# Side-chain changes in a minibinder against a Piloderma croceum USP domain-containing protein

The target is a USP domain-containing protein from Piloderma croceum.

Target sequence: MLFCPECLNQLQEVILYRRIPKMLMFSVVGQNISASKIIKLKTVNRSRKFYIKGIVYHGGFHFTSCIITTDGGVWFHDGQLGANCQYEKRLSDFSELELNTCNERQMSLVIYAQN

Starting binder sequence: MTLKLPKDQFDLDEDFELEFALYINGVKTRVTLYYDAKKETLYVDLSNGQSSTYDAKKGKEFVIPFPN

Predicted structure:
């Protein structure tokens, strides 16, 4: 009696479609750490690049953030200053060390996504 | 100093490798994370030659302390 190859094939297709996340998130605890602009995830059959899209900074009992748009613009937000984001400069003009801190606040959470 | 990655963003039924760089005290250090799904173990390789192994059976996050 033979195995059912149809059922096995369907299970393999479901597994393949669910193996690569669309977004990755790192929590950072401590000082003097800066994450790269690009990370790479490899699985058995696939390799994908993820690009930095968001950074949350913390210090002085306050959080601020940067948002990186798909066109490469970096926008700063401080909720104490209001709801509007302020354009800072191009991501390409930041070194990765410059992304480590913002107004003396330390990187706390970093968000990456596929393009 | 510690990096934390939520486990629910990964498919833990399969091995995976994550490559990125960190700047540790101003020094660019390439990091390779290798997850062994059968052993539920995370292997960490640094470009400075250091390697570490962490049990990943418990908790909702991978927790990677930096070596000093």
């Amino acid at each position: 009696m033979l195995f059912c190859p149809e059922c096995l094939n369907q299970l393999q297709e479901v597994i393949l479609y669910r193996r690569i996340p669309k977004m990755l998130m790192f929590s950072v605890v401590g000082q003097n750490i800066s994450a790269s602009k690009i990370i790479k995830l490899k699985t058995v059959n696939r390799s994908r690049k993820f690009y930095i899209k968001g950074i949350v900074y913390h210090g002085g009992f306050h959080f601020t953030s940067c948002i990186i748009t798909t066109d490469g613009g970096v926008w700063f937000h401080d909720g104490q200053l209001g709801a509007n984001c302020q354009y800072e400069k191009r991501l390409s003009d930041f070194s990765e060390l410059e992304l480590n801190t913002c107004n003396e606040r330390q990187m706390s959470l970093v968000i990456y996504a596929q393009n | 100093m510690t990096l934390k990655l939520p486990k629910d963003q990964f498919d833990l039924d399969e091995d995976f490798e994550l490559e990125f760089a960190l700047y540790i005290n101003g020094v660019k250090t390439r990091v390779t994370l290798y997850y062994d799904a059968k052993k539920e173990t995370l292997y960490v390789d640094l470009s400075n030659g250091q390697s570490s192994t962490y049990d990943a059976k418990k908790g909702k996050e991978f927790v990677i302390p930096f070596p000093n």

Every structure and effect described here is a computed prediction, with none measured in a laboratory.

## 1. E17T + F66H

E17T + F66H is predicted to diminish binding, so the starting design remains the incumbent. In the binder's second strand, E17 forms a backbone hydrogen bond with target K42 and also rests against that residue. The shorter threonine keeps only the bond. In a binder loop, H66 gives up the faint contact that F66 makes with target I33, and binder M1 loses touch with target Q31. Either change could be responsible.

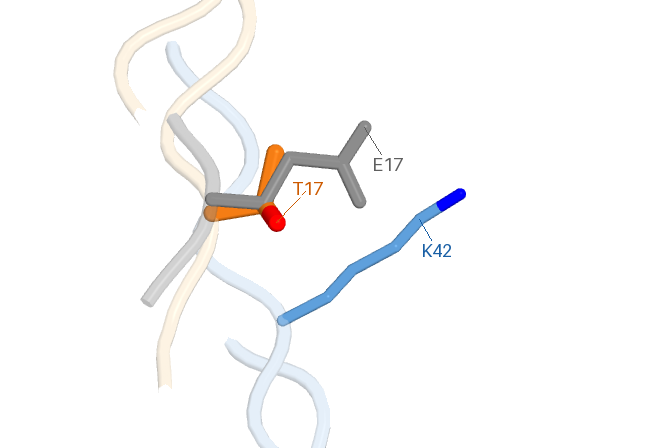
E17T beside target K42, with the old side chain in gray, the new one in orange and the target in blue. Throughout, dashed lines are the polar contacts of just the one model drawn; the text counts only contacts that most of the models share.

## 2. A21T

Predicted affinity holds steady with A21T, and the change is not kept. Alanine and threonine at this second-strand position both hydrogen-bond through their backbone to S36 in a target loop. The larger side chain adds no contact, which may explain its lack of effect.

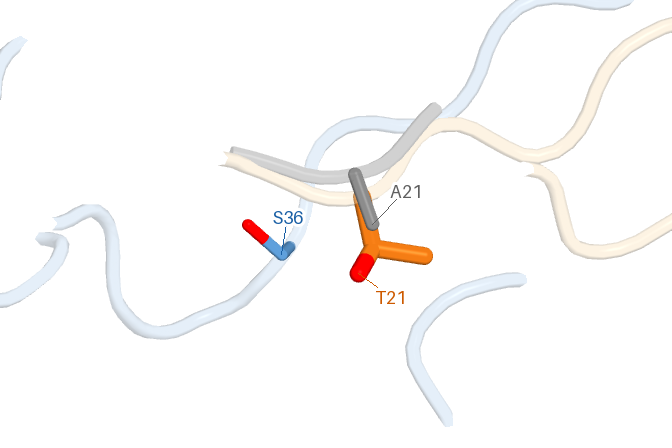
A21T and target S36.

## 3. L3N + G26N

With L3N + G26N, predicted affinity falls sharply and the incumbent stands. L3, in the binder's first strand, lies against target F26, while the binder's loop residue G26 only grazes target L97. The variant has no reliable modelled placement on the target. A polar amide is plausibly a poor partner for an aromatic ring, but replacing a flexible glycine could also strain the loop.

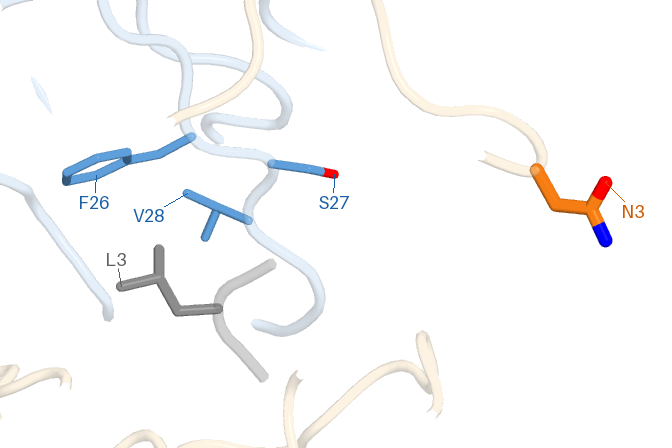
L3N near target F26, S27 and V28, with the variant superimposed on the earlier design's pose.

## 4. E17V

E17V leaves predicted binding essentially unchanged and is not adopted. Valine preserves the backbone bond to target K42 but loses the side-chain contact, and binder M1 again parts from target Q31. These same losses occur in trial 1, so they seem insufficient to explain that decline. F66H, or some other property of threonine, may account for it.

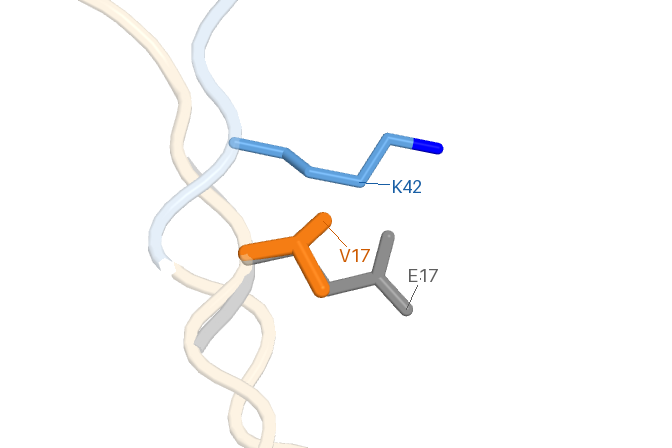
E17V next to target K42.

## 5. E17M + Y23L

Predicted affinity falls with E17M + Y23L, and both changes are discarded. Methionine retains the contacts that glutamate makes with target K42. Further along the binder's second strand, Y23 forms a backbone bond with target S34, lies against the target's helical E96 and L97, and hydrogen-bonds to E96. Leucine touches S34 and L97 but loses those hydrogen bonds and all contact with E96. The missing ring and hydroxyl are a plausible cause, although Y23L is not tested alone.

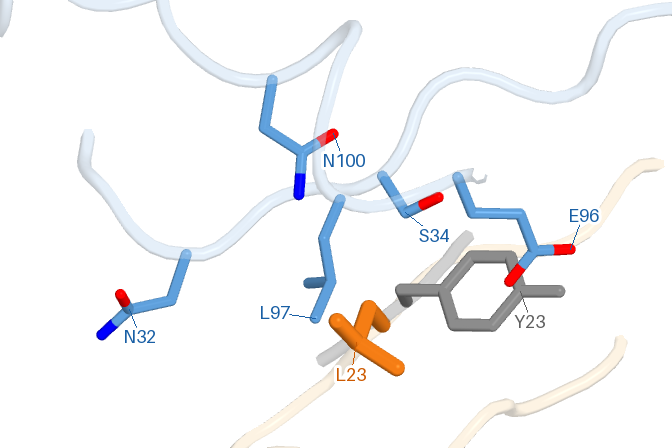
Y23L among target N32, S34, E96, L97 and N100.

## 6. F10M

F10M is predicted to diminish binding greatly and is rejected. F10 sits in the loop after the binder's first strand, where it rests on target L24. With methionine, the binder cannot be placed on the target with confidence. Since both residues are hydrophobic, the broad, rigid shape of the ring probably matters here.

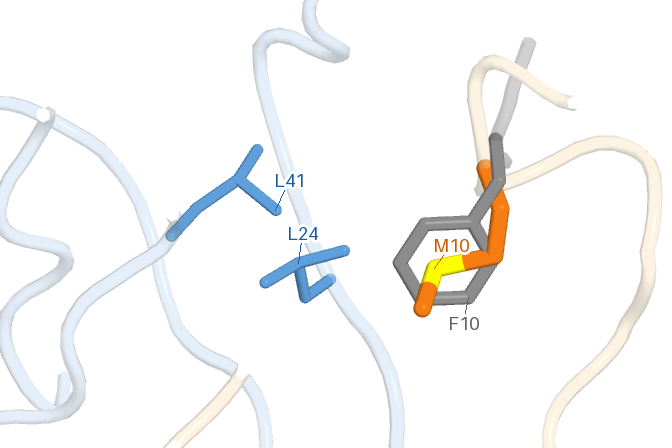
F10M with target L24 and L41.

## 7. L3E

L3E brings a steep fall in predicted affinity, leaving the incumbent in place. The binder's leucine lies against target F26, whereas the glutamate variant finds no dependable pose. Burying a carboxylate against a nonpolar surface is costly. Together with trial 3, this single change suggests that binder position 3 needs a hydrophobic side chain.

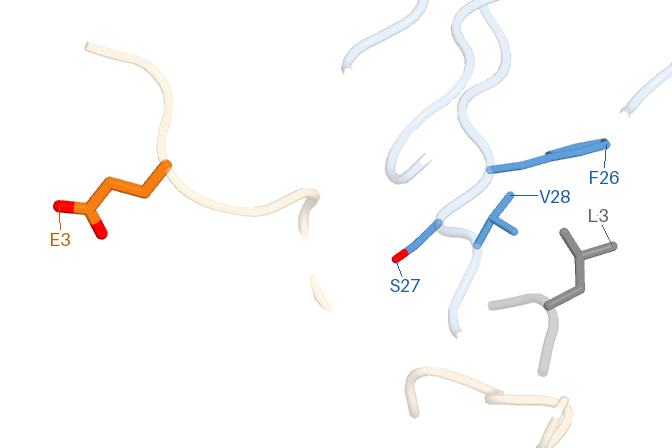
L3E near target F26, S27 and V28, with the variant overlaid on the earlier design's pose.

## 8. T2K

T2K is predicted to boost binding, and this variant becomes the incumbent. In the binder's first strand, threonine holds target V29 through a backbone hydrogen bond alone. Lysine keeps that bond and also lies against the valine, presumably using the hydrocarbon portion of its long side chain. Neighbouring binder L3 gains contact with target V28, suggesting a closer fit between the strands.

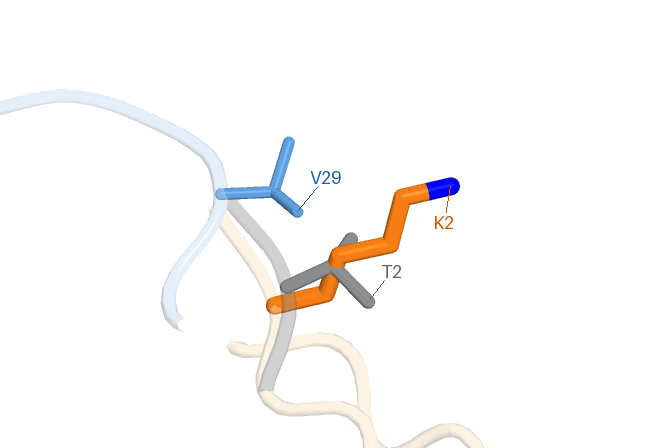
T2K alongside target V29.

## 9. K2Q + E17N

Predicted affinity falls when K2Q + E17N is introduced, so the T2K design is retained. Glutamine keeps the backbone bond to target V29 without lysine's additional contact, and binder L3 loses target V28. The incumbent's E17 forms a salt bridge with target K42, which the shorter, neutral asparagine cannot do, and only the backbone bond survives there. Both sites lose interactions, so their contributions cannot be separated.

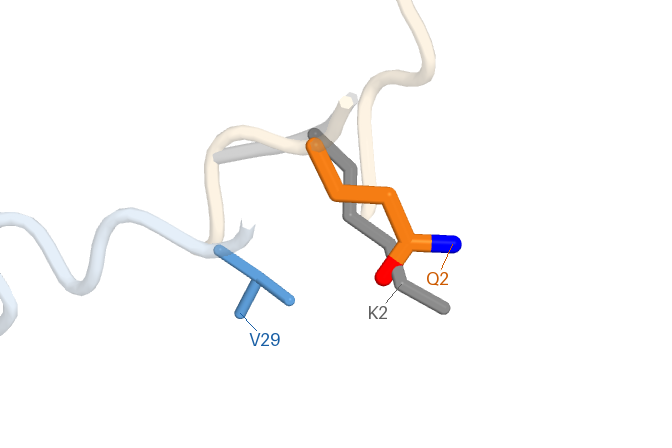
K2Q beside target V29.

## 10. F10E + E14D

F10E + E14D is predicted to diminish binding severely, and neither change is kept. In the incumbent's loop, F10 covers target L24, while E14 only brushes target T43 and V44. No convincing complex emerges for the variant. Exchanging the ring for a charge is the likelier cause, given that even methionine is poorly tolerated there, but shortening E14 may contribute.

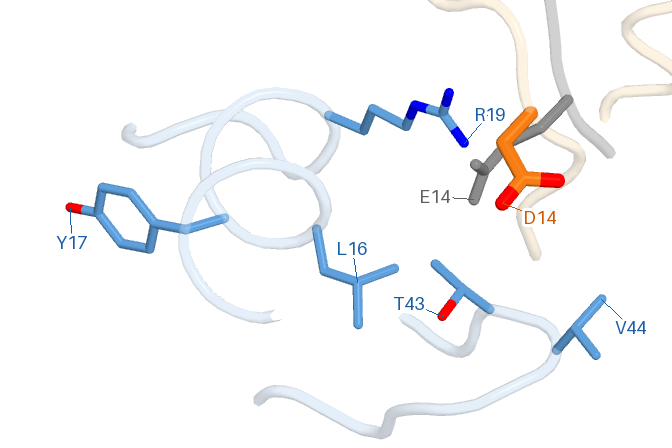
E14D with target L16, Y17, R19, T43 and V44.

## 11. L3I + A21T

Predicted affinity rises with L3I + A21T, and both changes join T2K in the new incumbent. Isoleucine maintains the hydrophobic contact with target F26 but loses leucine's contact with target V28. T21 bonds to target S36 just as alanine does. The contacts therefore do not explain the gain. Both new residues are β-branched and may favor the binder's strand conformation. The neutral result for A21T in trial 2 points toward L3I or the combination, though that test used an earlier design.

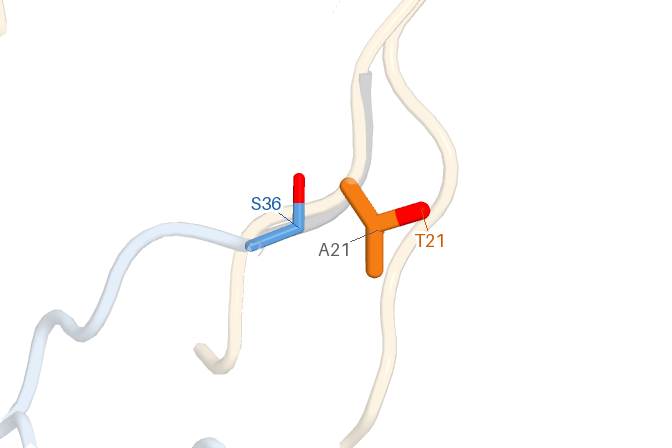
A21T next to target S36.

## 12. K2I

K2I is predicted to diminish binding, so lysine stays. Isoleucine preserves the backbone bond to target V29 but does not otherwise engage it. Binder I3 gains contact with target I33, while binder K4 loses target V29 and binder Y23 loses its hydrogen bond to target E96. Hydrophobicity alone seems insufficient at position 2, where lysine's reach or charge may matter more.

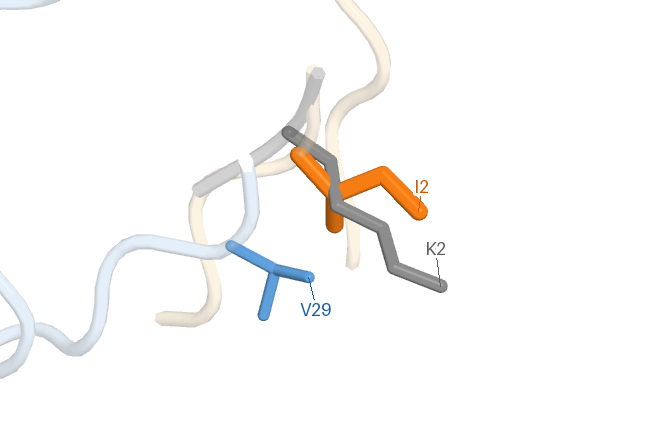
K2I and target V29.

## 13. F20M

With F20M, predicted affinity rises, and the change is carried into the incumbent. In the preceding design, F20 on the binder's second strand contacts target I39 but no longer target F26, which it touches in the starting design. Methionine reaches both. Its flexible, nonpolar chain probably adapts to this surface better than a rigid ring.

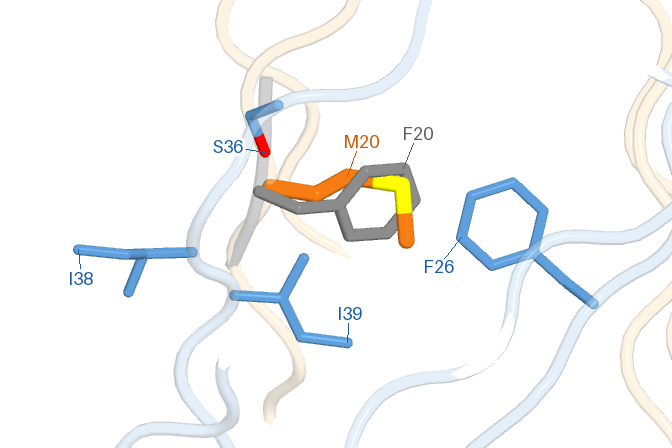
F20M among target F26, S36, I38 and I39.

## 14. E17Y + L18F

E17Y + L18F makes predicted affinity fall and is set aside. Tyrosine keeps the backbone bond and side-chain contact with target K42 but cannot form the salt bridge. Next along the binder strand, F18 retains leucine's contacts with target I39 and L41 and adds target L24. The lost charge pairing or crowding by the larger rings may outweigh that extra contact.

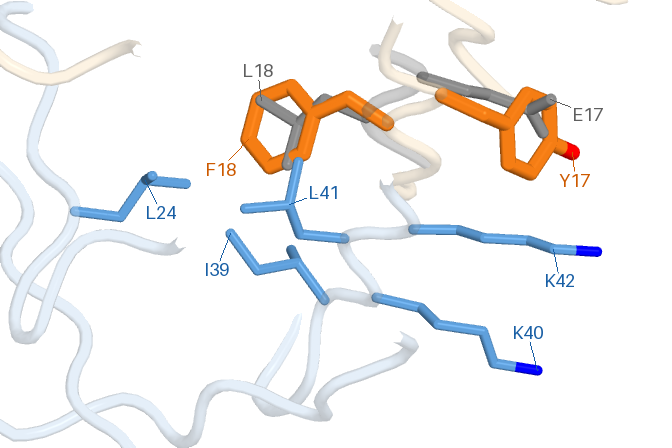
L18F + E17Y with target L24, I39, K40, L41 and K42.

## 15. K4S + I24Y

A large drop in predicted affinity follows K4S + I24Y, and the incumbent is unchanged. In the binder's first strand, serine keeps the backbone bond to target S27 but lacks lysine's reach to target V29. In the second, Y24 only skims target N32, as isoleucine does. Binder E17 loses its salt bridge with target K42, while binder M1 gains contact with target G30 and binder Y23 gains a backbone bond to target S34. These mixed shifts do not readily explain so large a decline.

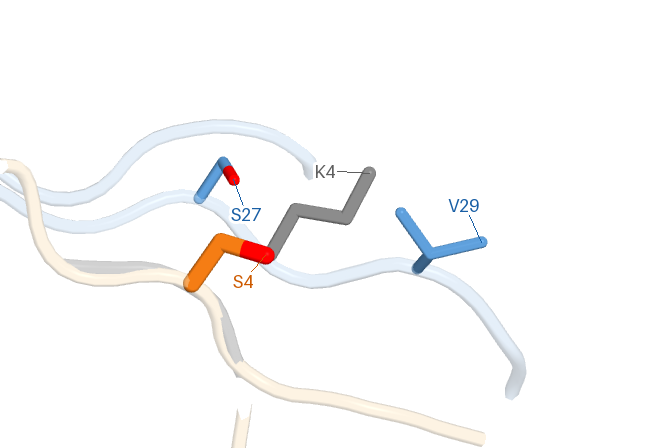
K4S beside target S27 and V29.

## 16. M20Y

M20Y is predicted to diminish binding, and methionine is retained. Tyrosine touches target I39 but loses target F26, and nearby binder L22 loses contact with target A35. As with phenylalanine, a rigid ring appears to fit less well, and the hydroxyl adds no compensating hydrogen bond to the target.

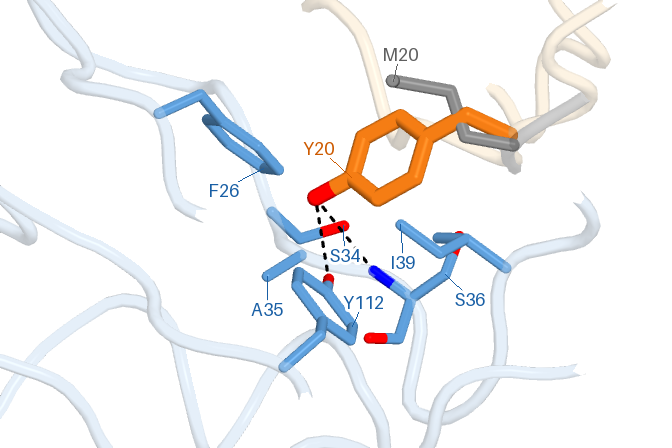
M20Y with target F26, S34, A35, S36, I39 and Y112.

## The final design and the target's preferences

The best design, reached in trial 13, carries T2K + L3I + F20M + A21T. Its interface is modelled with confidence, and its predicted affinity is far higher than that of the starting design.

Final binder sequence: MKIKLPKDQFDLDEDFELEMTLYINGVKTRVTLYYDAKKETLYVDLSNGQSSTYDAKKGKEFVIPFPN

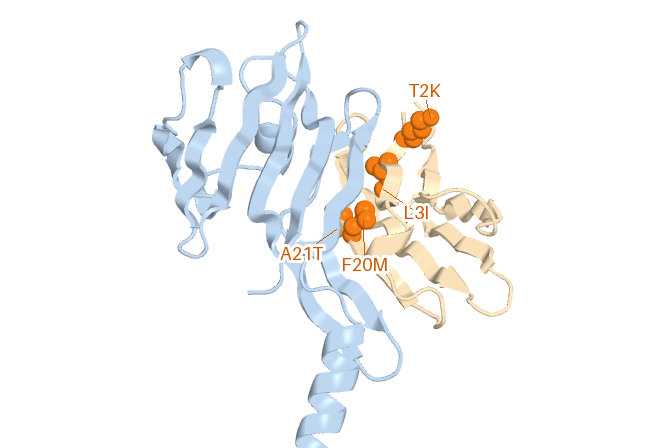
The final complex, with the target in pale blue, the binder in pale orange and the side chains that differ from the start as orange spheres.

The predictions favor a binder whose strands hydrogen-bond to the target's backbone. Binder K2 and K4 pair with target V29 and S27, while binder E17, E19, T21, Y23 and N25 pair with target K42, K40, S36, S34 and N32.

Between these edges, the favored side chains are nonpolar and specific in shape. Target F26 is met by binder I3, L5 and the flexible M20, which also reaches target I39. Target L24 and L41 are covered by the ring of binder F10, with F16 and L18 adding to the contact with L41. At the margins, the predictions favor lysine at binder position 2, while alanine and threonine are both tolerated at 21. Evidence from paired changes more tentatively supports keeping binder K4, E17 and Y23, although valine is tolerated at 17 in the starting design.

The predictions argue most strongly against a charged or polar residue at binder position 3 and against removing the ring at 10. They also disfavor isoleucine at 2 and aromatic residues at 20, where a suitable shape appears to count for more than added bulk.